Designing a minibinder for an RNA 2',3'-cyclic phosphodiesterase

The target is RNA 2',3'-cyclic phosphodiesterase from Marinobacter.

Target sequence: MRLFIGLELPAAIKTQVLATHMPLAHARWQTDEQLHLTLNFLGNVPDNDCAGIERLVQTFGLGHFNLTLTGAGHFRHRAIWLGAQPESPLRRLHERLTDALVPLGIGPDTRPFRPHVTVARLGKGAEATPYLEAWSHFRSAPFPVNRISLFASTPGAGGSRYDIIARSGS

Starting binder sequence: SLDEDIQFLEEDLEDLQQALAIVQRKLAAAGGKSKKLKNTIQFLKEDIEDVPEDIEEAKREKRRSSSSSSSSSSQ

All structures and binding effects here are computed rather than measured, so they may be mistaken.

Is binding gained or reduced with Q7D, F8L and D12T in the first helix of the starting design? Prediction: reduced. Originally, binder Gln7 lies against target Arg111, Phe8 nestles among target Phe75, Arg78, Ala79 and Arg121, and Asp12 forms a salt bridge with that same Arg121. The new design has no reliable bound position. A smaller leucine may fill the aromatic ring's space poorly, though any of the three substitutions could contribute. The starting design remains the template, the best so far, on which the next is built.

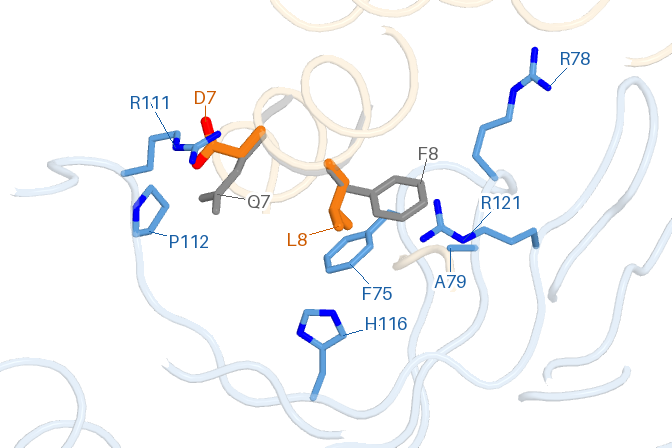
F8L and Q7D overlaid on the template's pose near target Phe75, Arg78, Arg111 and Arg121, with old side chains in gray, new ones in orange and target residues in blue. Each close-up shows one of several predicted models, with close polar atoms joined by dashes; the description keeps to bonds found in a majority of the models.

Is the A58T design a poorer binder than the template? Prediction: no, a roughly equivalent one. Ala58, in the binder's second helix, rests against target Arg76. Threonine keeps that contact and adds a hydrogen bond to the arginine, which may be worth little more than the bonds to water it replaces. The substitution is not kept.

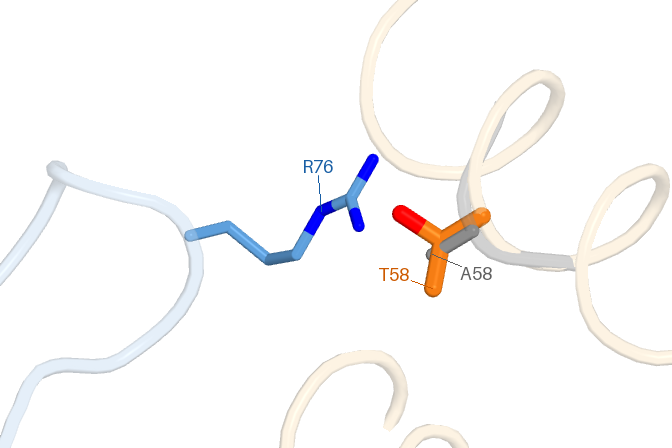
A58T beside target Arg76.

With D12P, T40N and E57A, would you classify binding as increased, decreased or unchanged? Prediction: decreased. In the template, binder Asp12 pairs with target Arg121, while on the second helix Thr40 meets target Ala157 and Glu57 grazes target Arg76. How the altered binder sits is uncertain. Proline lacks the backbone hydrogen that a helix needs, making D12P a reasonable suspect, but it is not tested alone. The template stays.

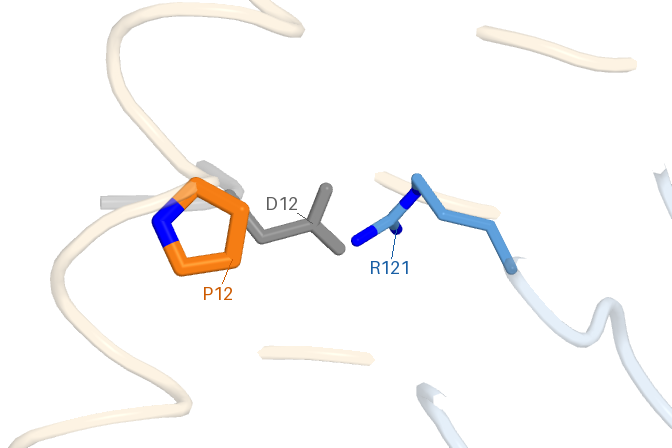
D12P beside target Arg121.

True or false: with D12Q, the binder no longer binds as well as the template? Prediction: false; it binds about as well. Neutral glutamine in the first helix gives up the salt bridge to target Arg121 and only brushes target Arg78. Binder Asp3, Val23 and Asp47 also lose their contacts with target Pro112, Ala157 and Arg78, respectively. The contacts do not explain why this costs so little, but the charge at position 12 appears dispensable here. With no gain, the template keeps Asp12.

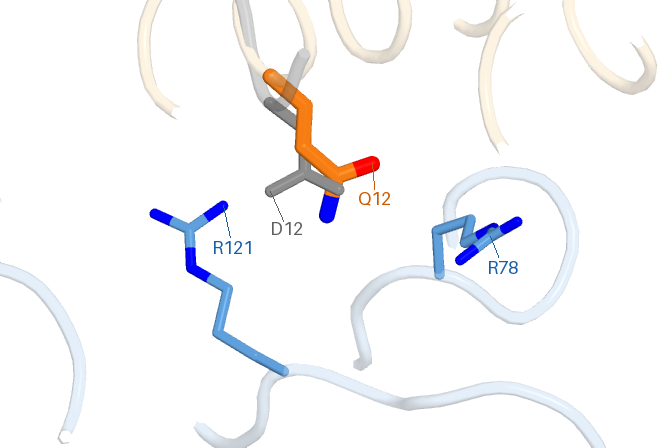
D12Q with target Arg78 and Arg121.

Is the combination of E4D, L9E and E11W an upgrade for binding? Prediction: no, it's a downgrade. All three sit in the binder's first helix, where Glu4 touches target Pro112 and pairs with target Arg114, Leu9 leans on target Arg78, and Glu11 pairs with target Arg111. No dependable complex emerges afterwards. Shortening one acid, replacing another with a bulky ring and charging a nonpolar position could each do harm. None is carried forward.

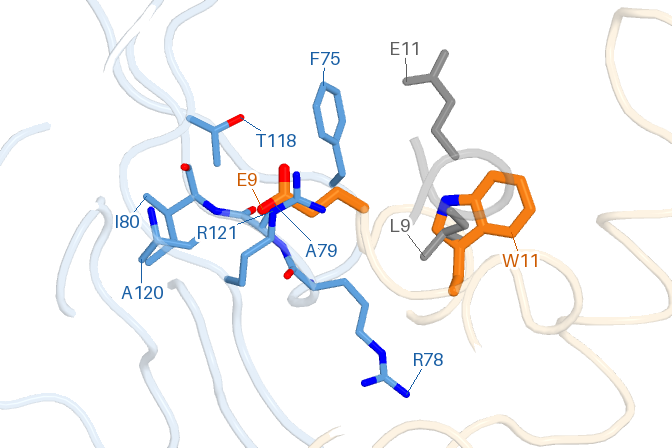
L9E and E11W overlaid on the template's pose, with target Phe75, Arg78, Ala79 and Arg121 among the residues drawn.

How would you categorise Q18D: affinity-enhancing, affinity-reducing or affinity-neutral? Prediction: affinity-neutral. Binder Gln18, in the first helix, sits against target Pro155, and aspartate does likewise, although neighbouring binder Ala19 loses touch with target Gly156. A proline ring offers no partner for a negative charge, which may be why nothing is gained. The template is unchanged.

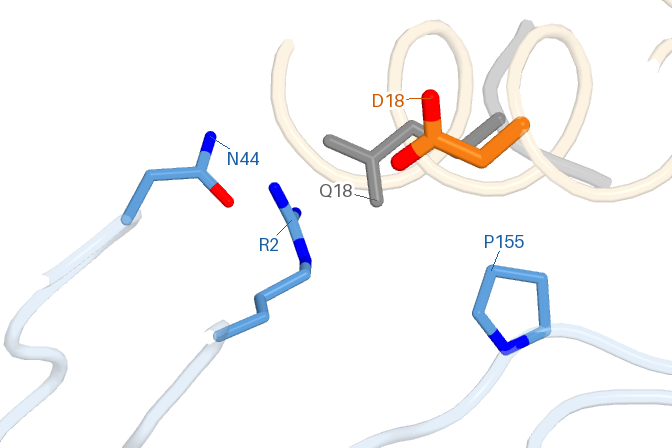
Q18D with target Arg2, Asn44 and Pro155.

Is binding gained or reduced with D3Q and E61R? Prediction: reduced. Binder Asp3, early in the first helix, contacts target Pro112, and binder Glu61, in the second, forms a salt bridge with target Arg76. The new design cannot be placed with confidence. Arginine at 61 would bring a positive charge toward another, a plausible cause that cannot be separated from D3Q. Both are dropped.

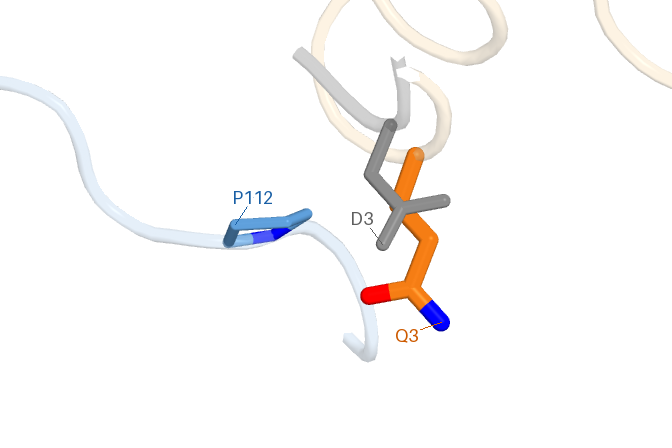
D3Q beside target Pro112.

Is the design with D5K, E11L and V23A a poorer binder than the template? Prediction: yes, a poorer binder. Along the template's first helix, Asp5 lies against target Arg76, Glu11 pairs with target Arg111, and Val23 touches target Ala157. The new contacts are unresolved, but lysine might repel Arg76, leucine cannot form a salt bridge, and alanine offers less surface than valine. The template stays as it is.

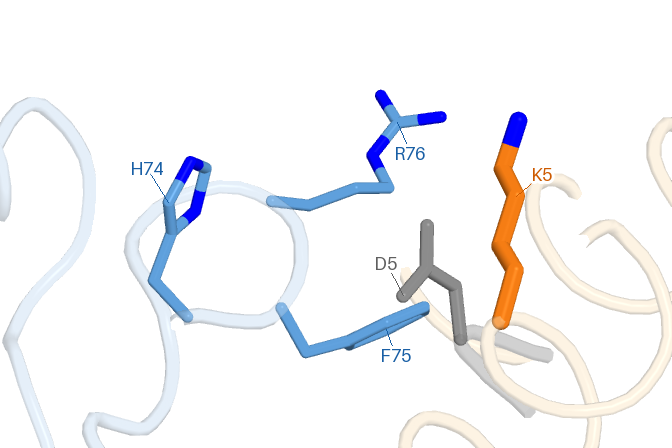
D5K with target His74, Phe75 and Arg76.

Do E11Y, Q18V and T40D leave binding increased, decreased or unchanged? Prediction: increased, by a large margin. Binder Tyr11 trades the salt bridge with target Arg111 for a hydrogen bond and brings its ring against target Phe41. Further along the first helix, Val18 keeps the contact with target Pro155. On the second, Asp40 stays against target Ala157, which binder Leu44 now reaches as Val23 lets go.

The new aromatic contact is an appealing explanation, since tyrosine can cover nonpolar surface while still engaging an arginine. Valine may also suit a proline ring better than glutamine or aspartate does. The credit belongs to the three substitutions together, and this design becomes the template.

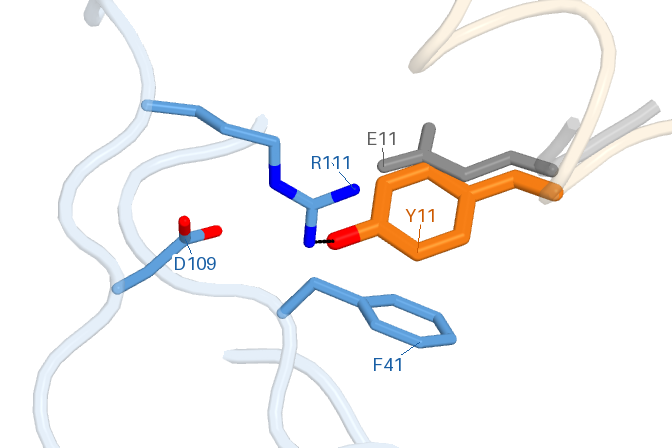
E11Y with target Phe41, Asp109 and Arg111.

True or false: with F8D, the binder no longer binds as well as the new template? Prediction: true, it binds far less well. Binder Phe8 fits among target Phe75, Arg78, Ala79 and Arg121, and with aspartate there, no convincing bound arrangement is found. An acid might seem a natural partner for two arginines, but arginine also has a hydrocarbon stem and a flat face that suit a ring. This single substitution suggests that the site needs nonpolar bulk more than charge. Phe8 is retained.

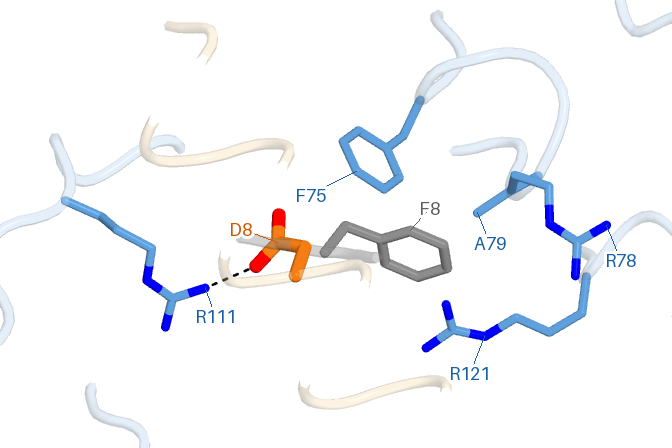
F8D with target Phe75, Arg78, Ala79, Arg111 and Arg121.

Are E4L, Y11F and L44Y together an upgrade over the template? Prediction: no, a large downgrade. Beforehand, binder Glu4 pairs with target Arg114, Tyr11 engages target Phe41 and Arg111, and Leu44 meets target Ala157. Afterwards, the binder's placement is in doubt. Leucine removes the charge for the salt bridge, phenylalanine lacks tyrosine's hydrogen-bonding hydroxyl, and a ring at 44 may crowd the target loop. Their shares of the loss are unknown, and all are discarded.

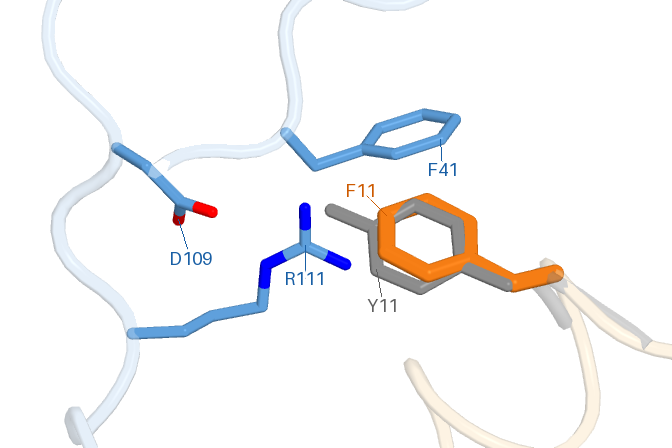
Y11F overlaid on the template's pose near target Phe41, Asp109 and Arg111.

Is the pair L9V and E14Q affinity-enhancing, affinity-reducing or affinity-neutral? Prediction: strongly affinity-reducing. In the template's first helix, Leu9 rests on target Arg78, and Glu14 lies along target Arg2 in a salt bridge. The new design yields no trustworthy interface. Both substitutions look mild, yet valine is shorter than leucine and less comfortable in a helix, and glutamine removes the charge that attracts Arg2. Either or both may matter, and neither is kept.

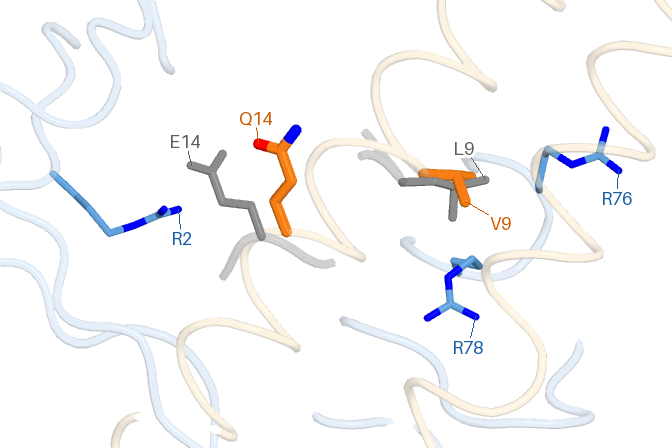
L9V and E14Q with target Arg2, Arg76 and Arg78.

Is binding gained or reduced with A19Y and E61L? Prediction: greatly reduced. The binder's small Ala19 tucks against target Pro155 and Gly156, while its Glu61 pairs with target Arg76. With no reliable structure for the new design, one can only infer that tyrosine is too large for that spot, that the salt bridge is missed, or both. The template holds.

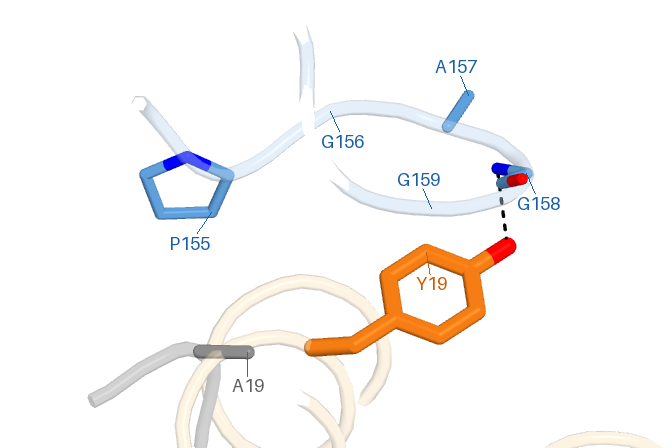
A19Y beside the target stretch from Pro155 to Gly159.

Is the design with E14D and D47K a poorer binder than the template? Prediction: no, it is a better binder. Binder Asp14 preserves the salt bridge with target Arg2, though it loses the longer glutamate's packing. In the second helix, binder Asp47 pairs with target Arg28, whereas lysine gives up that bridge and sits near the like charge of target Arg78. These contacts do not account for the gain, and neither substitution is tested alone. Both pass into the new template.

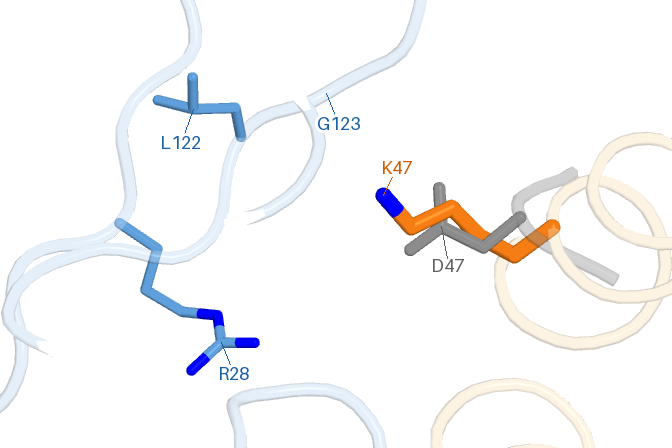
D47K with target Arg28, Leu122 and Gly123.

How would you classify binding with L2E and L9Q: increased, decreased or unchanged? Prediction: sharply decreased. In the binder's first helix, Leu2 only skims target Arg76, while Leu9 lies against target Arg78. Once both are polar, no clear binding position emerges. Glutamate, valine and glutamine at position 9 all appear in designs predicted to be poorer, which points to a role for leucine, although each comes with other substitutions. Both leucines stay.

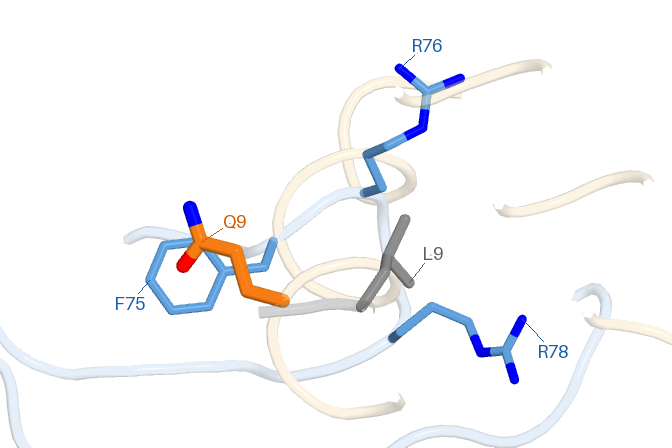
L9Q overlaid on the template's pose near target Phe75, Arg76 and Arg78.

True or false: with D15E, the binder no longer binds as well as the template? Prediction: false; it binds better now. Binder Asp15, in the first helix, pairs with target Arg2 and touches target Pro155. Glutamate keeps the proline contact, moves its salt bridge to target Arg121 and adds a hydrogen bond to target Ser160. Elsewhere, binder Glu4 gains contact with target Phe75, and binder Asp5 hydrogen-bonds to the backbone of target Arg76. The charge is the same, so the benefit probably comes from the reach of one extra methylene group. The substitution is kept.

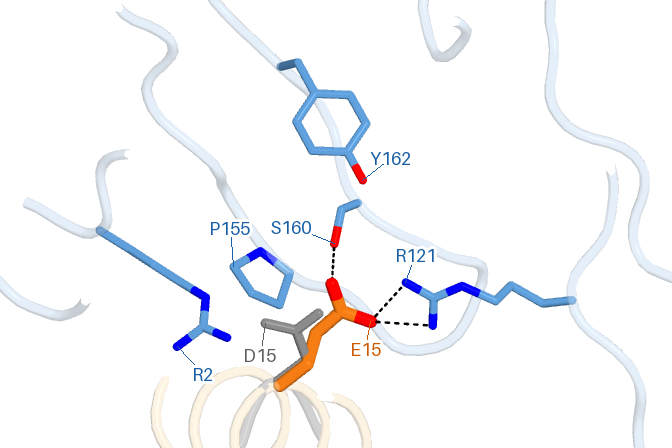
D15E with target Arg2, Arg121, Pro155, Ser160 and Tyr162.

The best design overall carries E11Y, E14D, D15E, Q18V, T40D and D47K. It is predicted to bind far better than the starting design, and its interface is modelled with confidence.

Final binder sequence: SLDEDIQFLEYDLDELQVALAIVQRKLAAAGGKSKKLKNDIQFLKEKIEDVPEDIEEAKREKRRSSSSSSSSSSQ

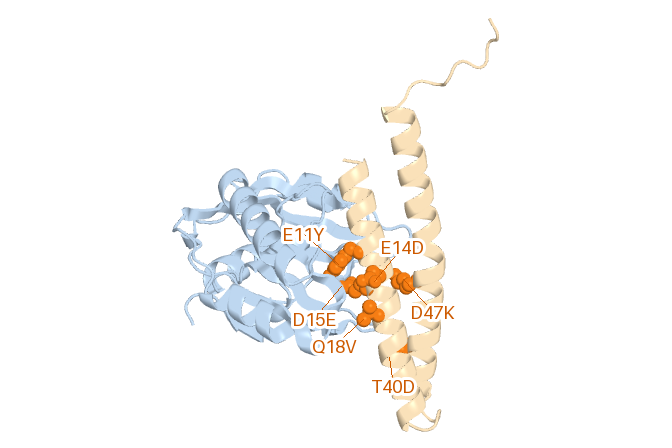
The whole final complex, with the target in pale blue, the binder in pale orange and side chains that differ from the start as orange spheres.

For this target, the predictions favor a first helix with nonpolar anchors set among acids. The clearest anchor is binder Phe8, whose ring sits among target Phe75, Arg78, Ala79 and Arg121. With evidence only from combined substitutions, they also favor leucine at 9 against target Arg78 and tyrosine at 11 against target Phe41, a contact that persists in the final model although the tyrosine's hydrogen bond does not. Compact Val18 and Ala19 cover target Pro155, while binder Asp40, Phe43 and Leu44 gather around target Ala157.

Around these anchors, the predictions favor acids facing the target's many arginines. The best supported is glutamate at binder position 15, long enough to reach target Arg121 and Ser160. Less certain are an acid at 14 for target Arg2, Glu4 for target Arg114 and Glu61 for target Arg76. Not every salt bridge appears necessary, since designs lacking the one at 12 or 47 are predicted to hold level or improve.

Above all, the predictions argue against trading the ring at binder position 8 for a small acid. More tentatively, they argue against proline within the first helix, replacing Leu9, adding bulk at 19 or 44, and removing the negative charge at 4, 14 or 61.